Redesigning a minibinder for a bacterial mobilisation domain

The target is a bacterial mobilisation domain-containing protein.

Target sequence: MEKKYTITLRLSYDQFAWLGALCRRSKQTQSAVIRSLIENGTVRERITKEHIHIIRQLIGESTNLNQLAKQANTYGFFAVAKRCEKMAQHINQLIKQLKDDR

Starting binder sequence: DDNDLIFIELIINLQIFYIMAKILKKALDKMSDSSKKKKLKKKAEKAMKMTEEFKEKVENSDGSDEENDKLEKMGDKVFDAYMEIFDEIAKN

Structure prediction before any mutation:
């Protein structure tokens, strides 16, 4: 297809500054950078109310684990407290995945 | 005295296992690889059944040293069953 299509878009200040930085780093025009991003980039889904709800539930469970770890440490159940720590590490990984990507 | 402390420890472990089960369900529902997801769901169902068996035995324990030793070992097996699944999920 030889025909080229024109688009017009408005960017926020932060978006325009970032595009400018990409142009300077790559030594490319704005059009070239945008074409490269379209060819090589992906569009993420917006975070939904369901994703936000899941993240809140995971934070709540992490809080519950911290309370259980404190209780375990008070009684001297150090192996149990270590279980809480290991599980908290997995929860943090899940939260990061949901915030940064799908 | 010591039996009371062991009972408290077993109850804390049970609470941890229920938290692990809740989180595991959410993590599995978000997996895209349907073959791996199905395999891990079967392991999760087994770990959850082990959790319920652990709960029943803790609640019906006579508090003897022999029963407490069995329950502590059972708790270790339950924890390891959940952790195996979480470690598999983390590899992706």
């Amino acid at each position: 297809m030889e025909k080229k299509y024109t688009i017009t878009l408005r960017l926020s200040y932060d978006q325009f500054a970032w595009l400018g930085a990409l142009c300077r780093r790559s030594k490319q025009t704005q059009s070239a950078v945008i074409r490269s991003l379209i060819e090589n980039g992906t569009v993420r889904e917006r975070i939904t109310k369901e994703h936000i709800h899941i993240i809140r539930q995971l934070i709540g469970e992490s809080t519950n684990l911290n309370q259980l770890a404190k209780q375990a440490n008070t009684y001297g159940f150090f192996a149990v407290a270590k279980r809480c720590e290991k599980m908290a590490q997995h929860i943090n990984q899940l939260i990061k995945q949901l915030k940064d990507d799908r | 005295d010591d039996n009371d402390l062991i009972f408290i420890e077993l109850i804390i472990n049970l609470q941890i296992f229920y938290i692990m089960a809740k989180i595991l369900k959410k993590a599995l529902d978000k997996m895209s690889d349907s073959s791996k997801k199905k395999k891990l769901k079967k392991k999760a169902e087994k770990a959850m059944k082990m959790t319920e068996e652990f709960k029943e035995k803790v609640e019906n324990s006579d508090g003897s040293d022999e029963e407490n030793d069995k329950l502590e070992k059972m708790g270790d097996k339950v924890f390891d069953a959940y952790m195996e699944i979480f470690d598999e999920i983390a590899k992706n």

All structures and binding effects described here are computed predictions, not measurements.

Round 1 makes two changes to the binder, Q15->L in helix 1 and A90->K in helix 3. Q15 rests against the target's L68, while A90 only grazes its H90 and Q93. The variant is expected to bind far more weakly than the starting design. No reliable bound structure emerges, so there are no contacts to explain why, and both changes are dropped.

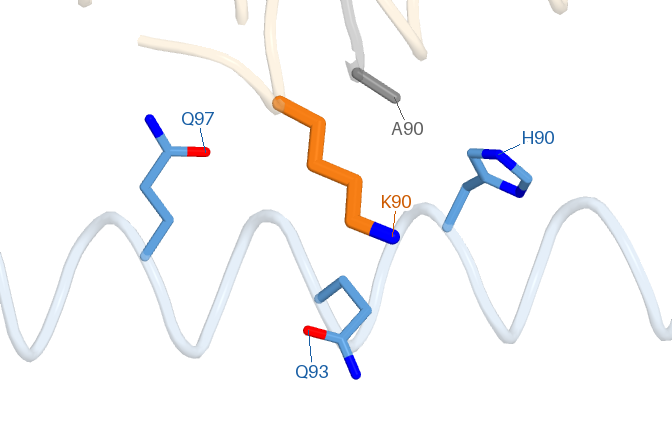
A90->K near target H90, Q93 and Q97, with the old side chain gray, the new one orange and target residues blue. Throughout, dashed lines are the polar contacts of just the one model drawn; a bond that most other predictions lack is treated as absent in the text.

Round 2 tries I12->Y and G75->A. I12, in helix 1, touches target L68, Q71 and F77, and G75, in helix 3, just reaches target R83. In complex with the target, the variant is predicted to bind less favorably than the starting design. Y12 hydrogen-bonds to target Q71 and adds A72 and V80, but it leaves L68, and binder L5 and I8 lose target Y75. The bulky ring may push this end of the helix away. Neither change stays.

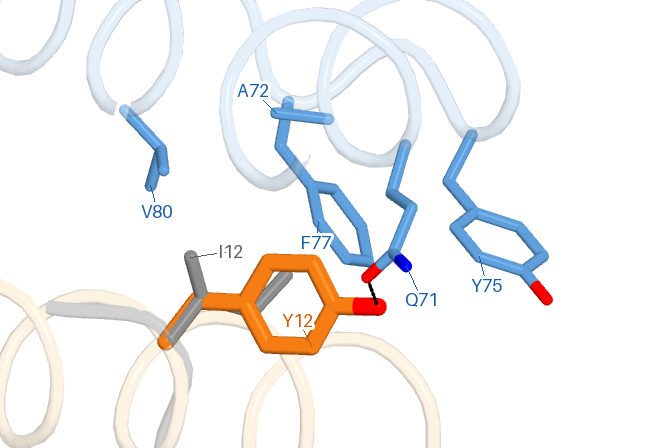
I12->Y among target Q71, A72, Y75, F77 and V80, with the old binder overlaid on the new pose.

Round 3 pairs Q15->H, beside target L68, with A27->R, where the helix 1 alanine meets target L94. The modelled variant seems to bind far less strongly than the starting design. It finds no dependable placement on the target, leaving the cause open, and the starting design stands.

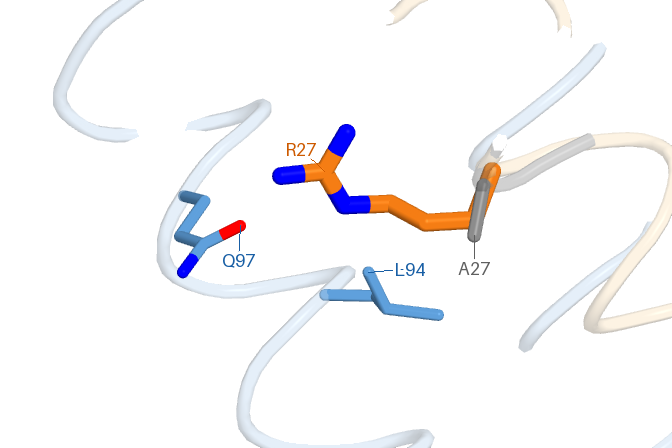
A27->R near target L94 and Q97, with the variant overlaid on the earlier design's pose.

Round 4 brings I16->R in helix 1 and F79->D in helix 3. I16 lies against target C84, and F79 against target R83. The predicted effect is a much looser hold, and the pair is discarded. There is no trustworthy structure to inspect, though burying charges in place of two hydrophobic side chains is plausibly costly.

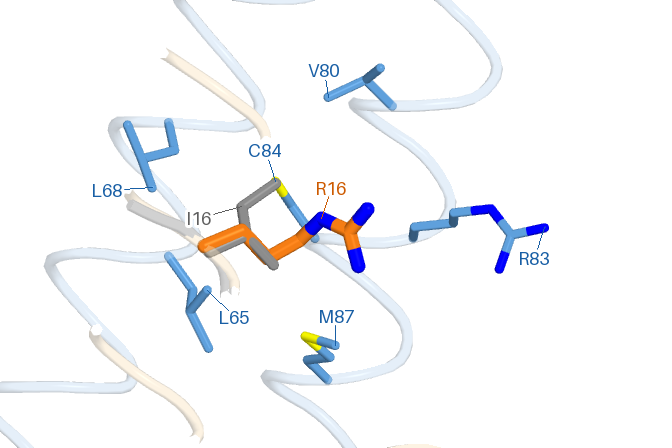
I16->R with target L65, L68, V80, R83, C84 and M87.

Round 5 tests I8->K and K26->F, toward opposite ends of helix 1. I8 touches target Y75 and F77, while K26 leans on target Q57 and hydrogen-bonds to it. The prediction suggests better binding, making this the best design so far. K8 keeps the Y75 contact, and F26 settles against target I54 and L58. Covering these hydrophobic residues may be worth more than an exposed hydrogen bond, although neither change is tested alone.

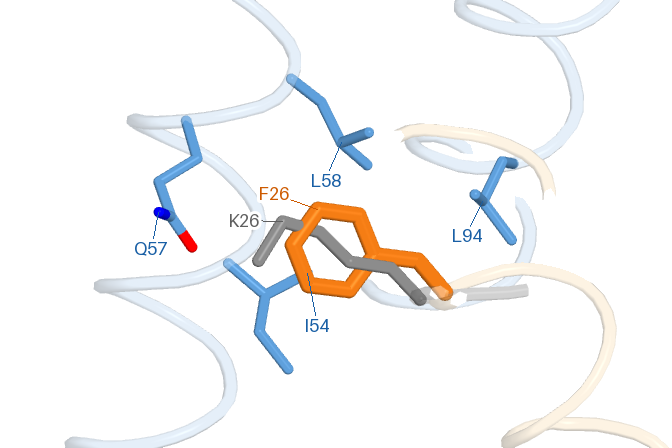
K26->F with target I54, Q57, L58 and L94.

Round 6 adds I12->L and N13->F. In the best design so far, I12 contacts target L68, F77 and V80, and N13 hydrogen-bonds to target R83. This variant is expected to show much weaker binding and is set aside. L12 touches target L68, Q71, A72 and F77. F13 meets target V80, which binder E9 loses. Phenylalanine cannot replace the hydrogen bond to R83, a possible reason for the drop.

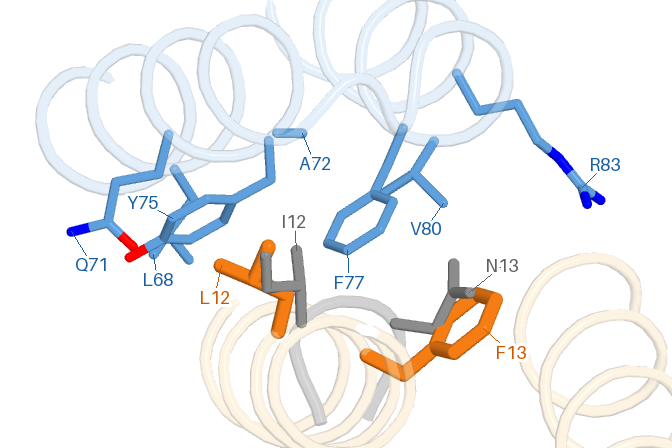
I12->L and N13->F with target L68, Q71, A72, F77, V80 and R83.

Round 7 combines the same I12->L with I16->L, replacing the isoleucine that touches target C84. The variant is computed to bind more favorably than the best design so far, and both changes are kept. L12 makes the same contacts as in round 6, and L16 turns to target L68 and R83. Binder D87 gains a hydrogen bond to target H90, though F26 slips off target L58. The leucines may fit this surface better, and their success points to N13->F as the likelier problem in round 6.

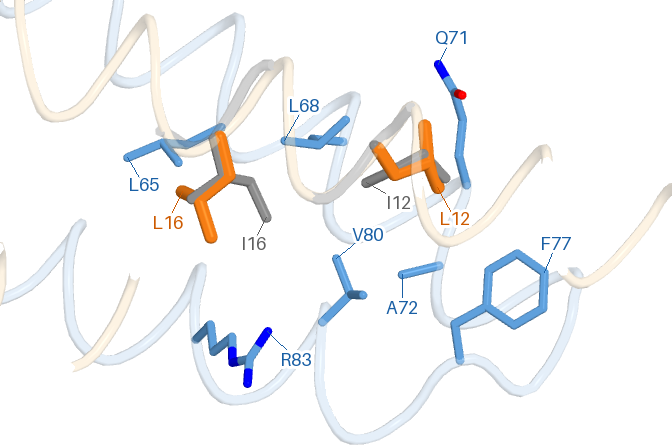
I12->L and I16->L with target L68, Q71, A72, F77 and R83.

Round 8 tries K8->R and F26->V. At this stage K8 lies along target Y75 and F77, and F26 along target I54 and Q57. The modelled variant seems to bind about as strongly as the best design so far, which stays unchanged. R8 adds a hydrogen bond to Y75, V26 touches target L58, and binder K30 reaches target L98. Each position keeps its chemical character, which may explain the tie.

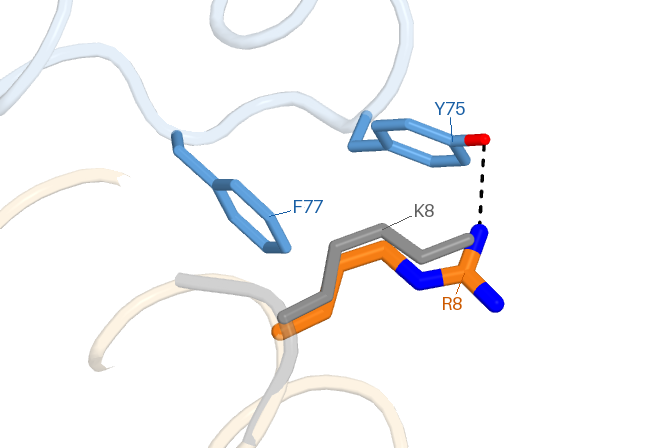
K8->R beside target Y75 and F77.

Round 9 makes L5->F and Q15->I in helix 1, where L5 touches target F77 and Q15 touches target L68. The computed hold on the target is looser, so neither is kept. Both new residues retain those partners, and F5 adds target G76. However, binder K8, L12 and I23 lose target Y75, Q71 and L58, respectively. The helix may sit less well, despite added contacts from binder F26 and K30.

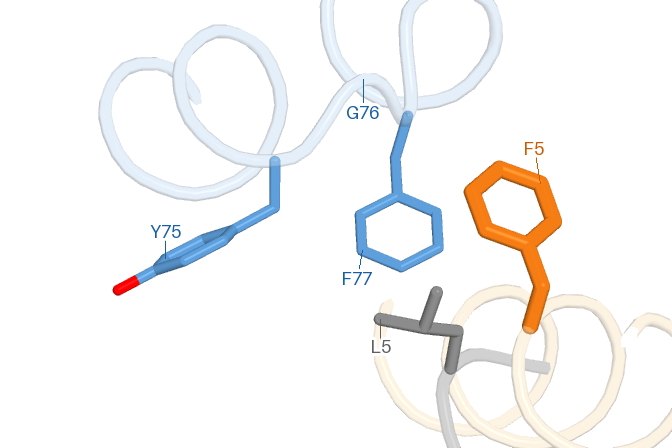
L5->F beside target Y75, G76 and F77.

Round 10 introduces E9->L and F26->Y. E9 sits against target F77 and V80, and F26 against target I54 and Q57. The prediction points to far poorer binding, and the pair is dropped. The binder docks differently, with L9 on target L58 and Y26 on target Y75 and F77, as though helix 1 had turned end for end. Perhaps the charged E9 helps distinguish one orientation from the other.

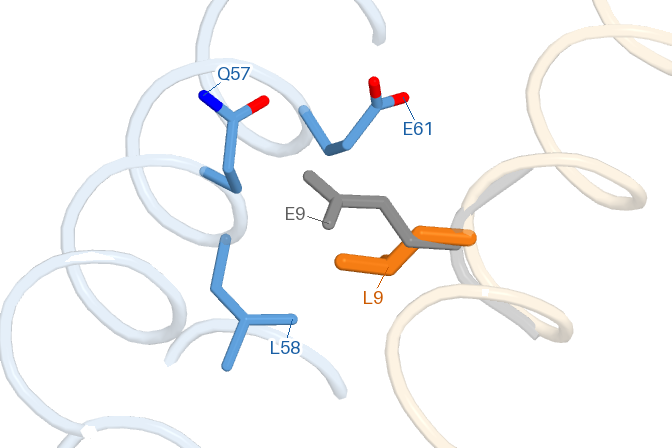
E9->L near target Q57, L58 and E61, with the old binder overlaid on the new pose.

Round 11 tests I19->L and I23->L in helix 1. I19 touches target N64, and I23 nestles among target L58, E61, M87 and I91. The variant is expected to bind much more weakly than the best design so far, so both isoleucines stay. L19 adds target L65, but L23 loses M87 and binder L12 loses target L68. Since leucine and isoleucine are the same size, shape probably matters here, though these modest shifts hardly explain so large a drop.

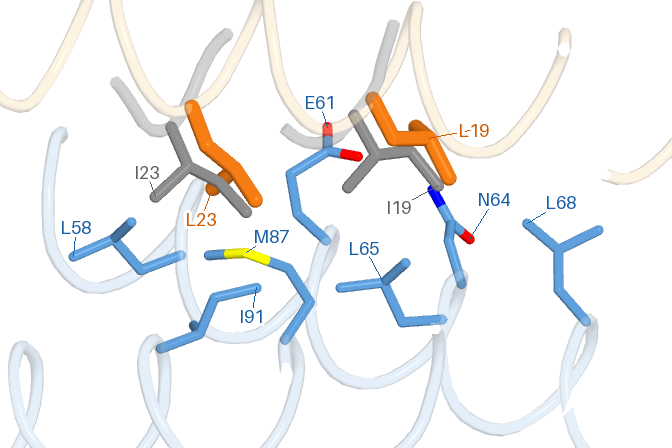
I19->L and I23->L with target L58, E61, N64, L65, M87 and I91.

Round 12 pairs I23->V, in that same pocket, with G75->V, where the glycine skims target R83. The variant is predicted to bind more favorably and becomes the best design so far. V23 keeps all of isoleucine's partners, and V75 still hardly reaches R83. Binder F26, K30 and F79 gain contacts with target L58, L98 and K86, respectively. The smaller V23 may let the binder settle closer, or replacing glycine may steady helix 3.

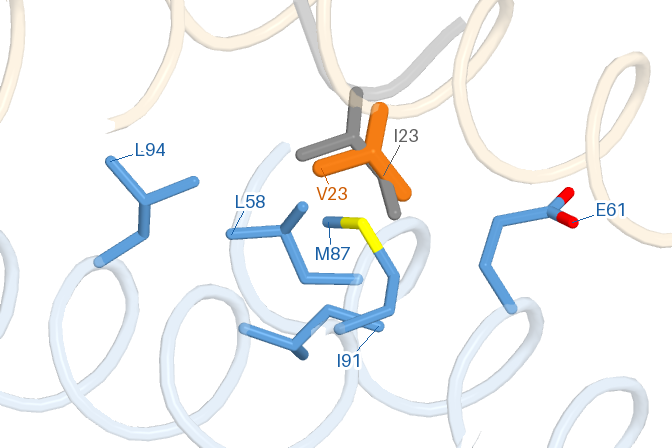
I23->V among target L58, E61, M87, I91 and L94.

Round 13 tries K22->R and A27->L in helix 1. K22 rests on target E61, and A27 on target L94. Predicted binding seems about as strong as before, and neither change is adopted. R22 forms a salt bridge with E61, but L27 only brushes target L58 and L94, and binder V23 loses target L58, M87 and I91. The charge pairing and the poorer packing may cancel out.

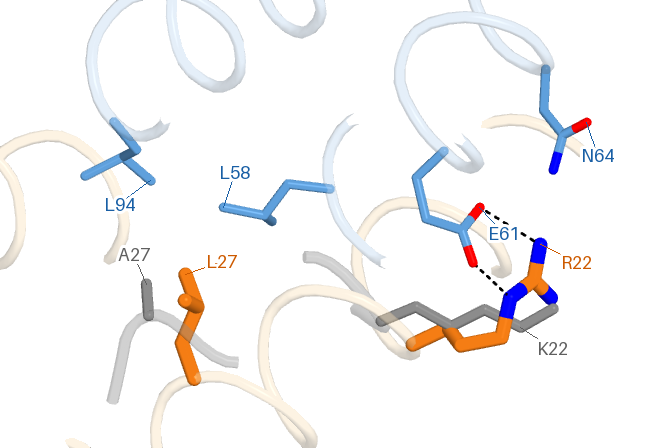
K22->R and A27->L with target L58, E61, N64 and L94.

Round 14 makes K8->L and F79->M. K8 contacts target Y75 and F77, while F79 spans target R83 and K86. The predicted effect is a looser hold, and both are discarded. L8 keeps the same partners, but M79 retains only R83, and binder M83 and D87 lose target H90. A flat ring may support helix 3 better than flexible methionine does.

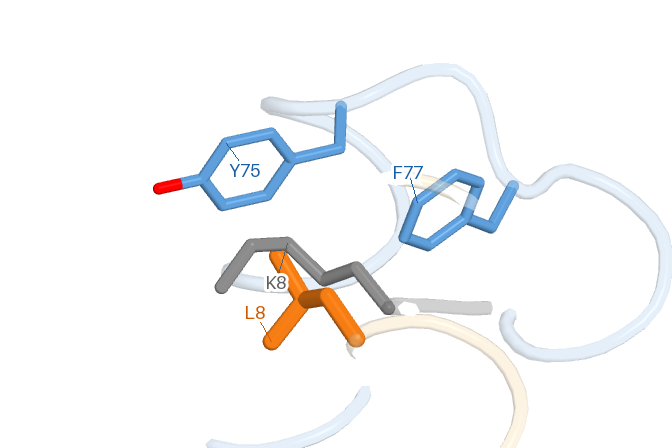
K8->L beside target Y75 and F77.

Round 15 combines F79->M with V23->A, shortening the valine that touches target L58, E61, M87 and I91. Computed binding is poorer than for the best design so far, which stands. A23 no longer reaches L58 or M87, and M79 again misses target K86. Alanine may underfill the pocket, but F79->M could account for both this result and the previous one.

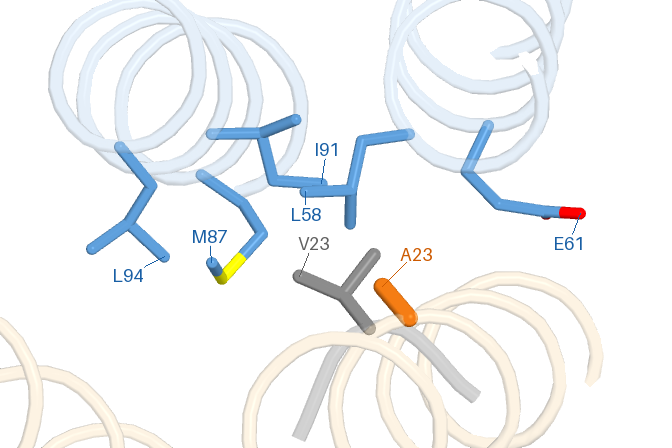
V23->A among target L58, E61, M87, I91 and L94.

Round 16 tests L12->A and K22->R. L12 touches target L68, Q71, A72 and F77, and K22 touches target E61. The variant is expected to bind on par with the best design so far and is not carried forward. A12 contacts only target V80, while R22 again makes a salt bridge with E61. That bridge may offset the lost packing, or position 12 may matter less than its contacts imply.

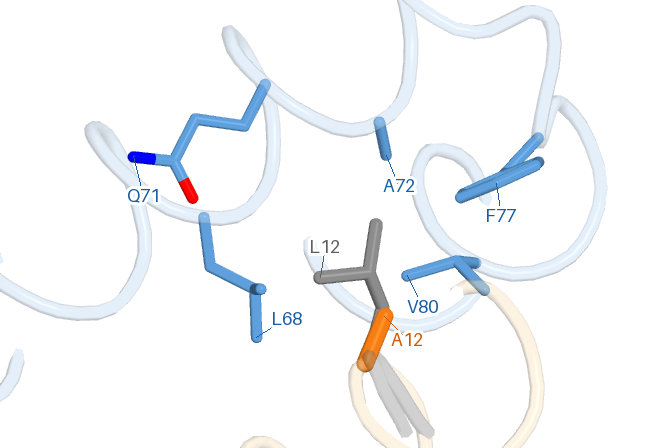
L12->A with target L68, Q71, A72, F77 and V80.

The best design overall comes from round 12. It carries I8->K, I12->L, I16->L, I23->V, K26->F and G75->V, and is predicted to bind far better than the start.

Final binder sequence: DDNDLIFKELILNLQLFYIMAKVLKFALDKMSDSSKKKKLKKKAEKAMKMTEEFKEKVENSDGSDEENDKLEKMVDKVFDAYMEIFDEIAKN

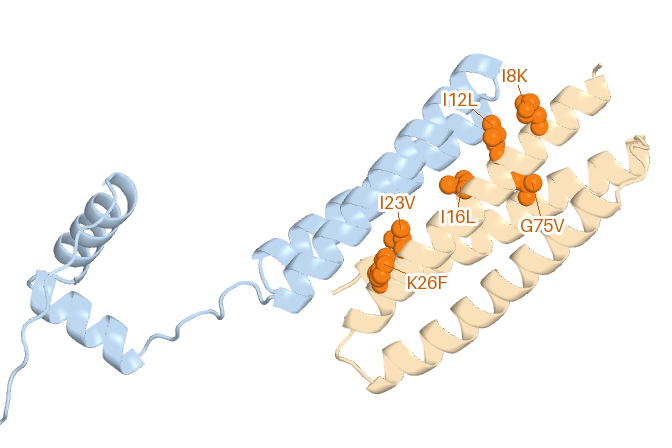
The final complex, with the target pale blue, the binder pale orange and side chains that differ from the start as orange spheres.

Because the changes come in pairs, what this target wants at any one position is an inference. The predictions favor a mostly hydrophobic stripe along binder helix 1, with side chains of moderate size. That means leucine at 12 by target L68 and F77, leucine at 16 by target R83, isoleucine at 19 by target N64 and L65, and valine at 23 among target L58, M87 and I91. Position 26 suits a nonpolar residue, phenylalanine or valine, near target L58. Lysine or arginine fits at 8, along target Y75 and F77, and at 22, facing target E61.

On helix 3, the predictions favor phenylalanine at 79, across target R83 and K86. The favored design also pairs binder N13 and D76 with target R83, and binder D87 with target H90. Binder Q15 is worth keeping, since every variant that replaces it fares worse. The predictions also argue against aromatic rings at 12 or 13, charges at 16 and 79, leucines at both 19 and 23, and leucine at 9 combined with tyrosine at 26.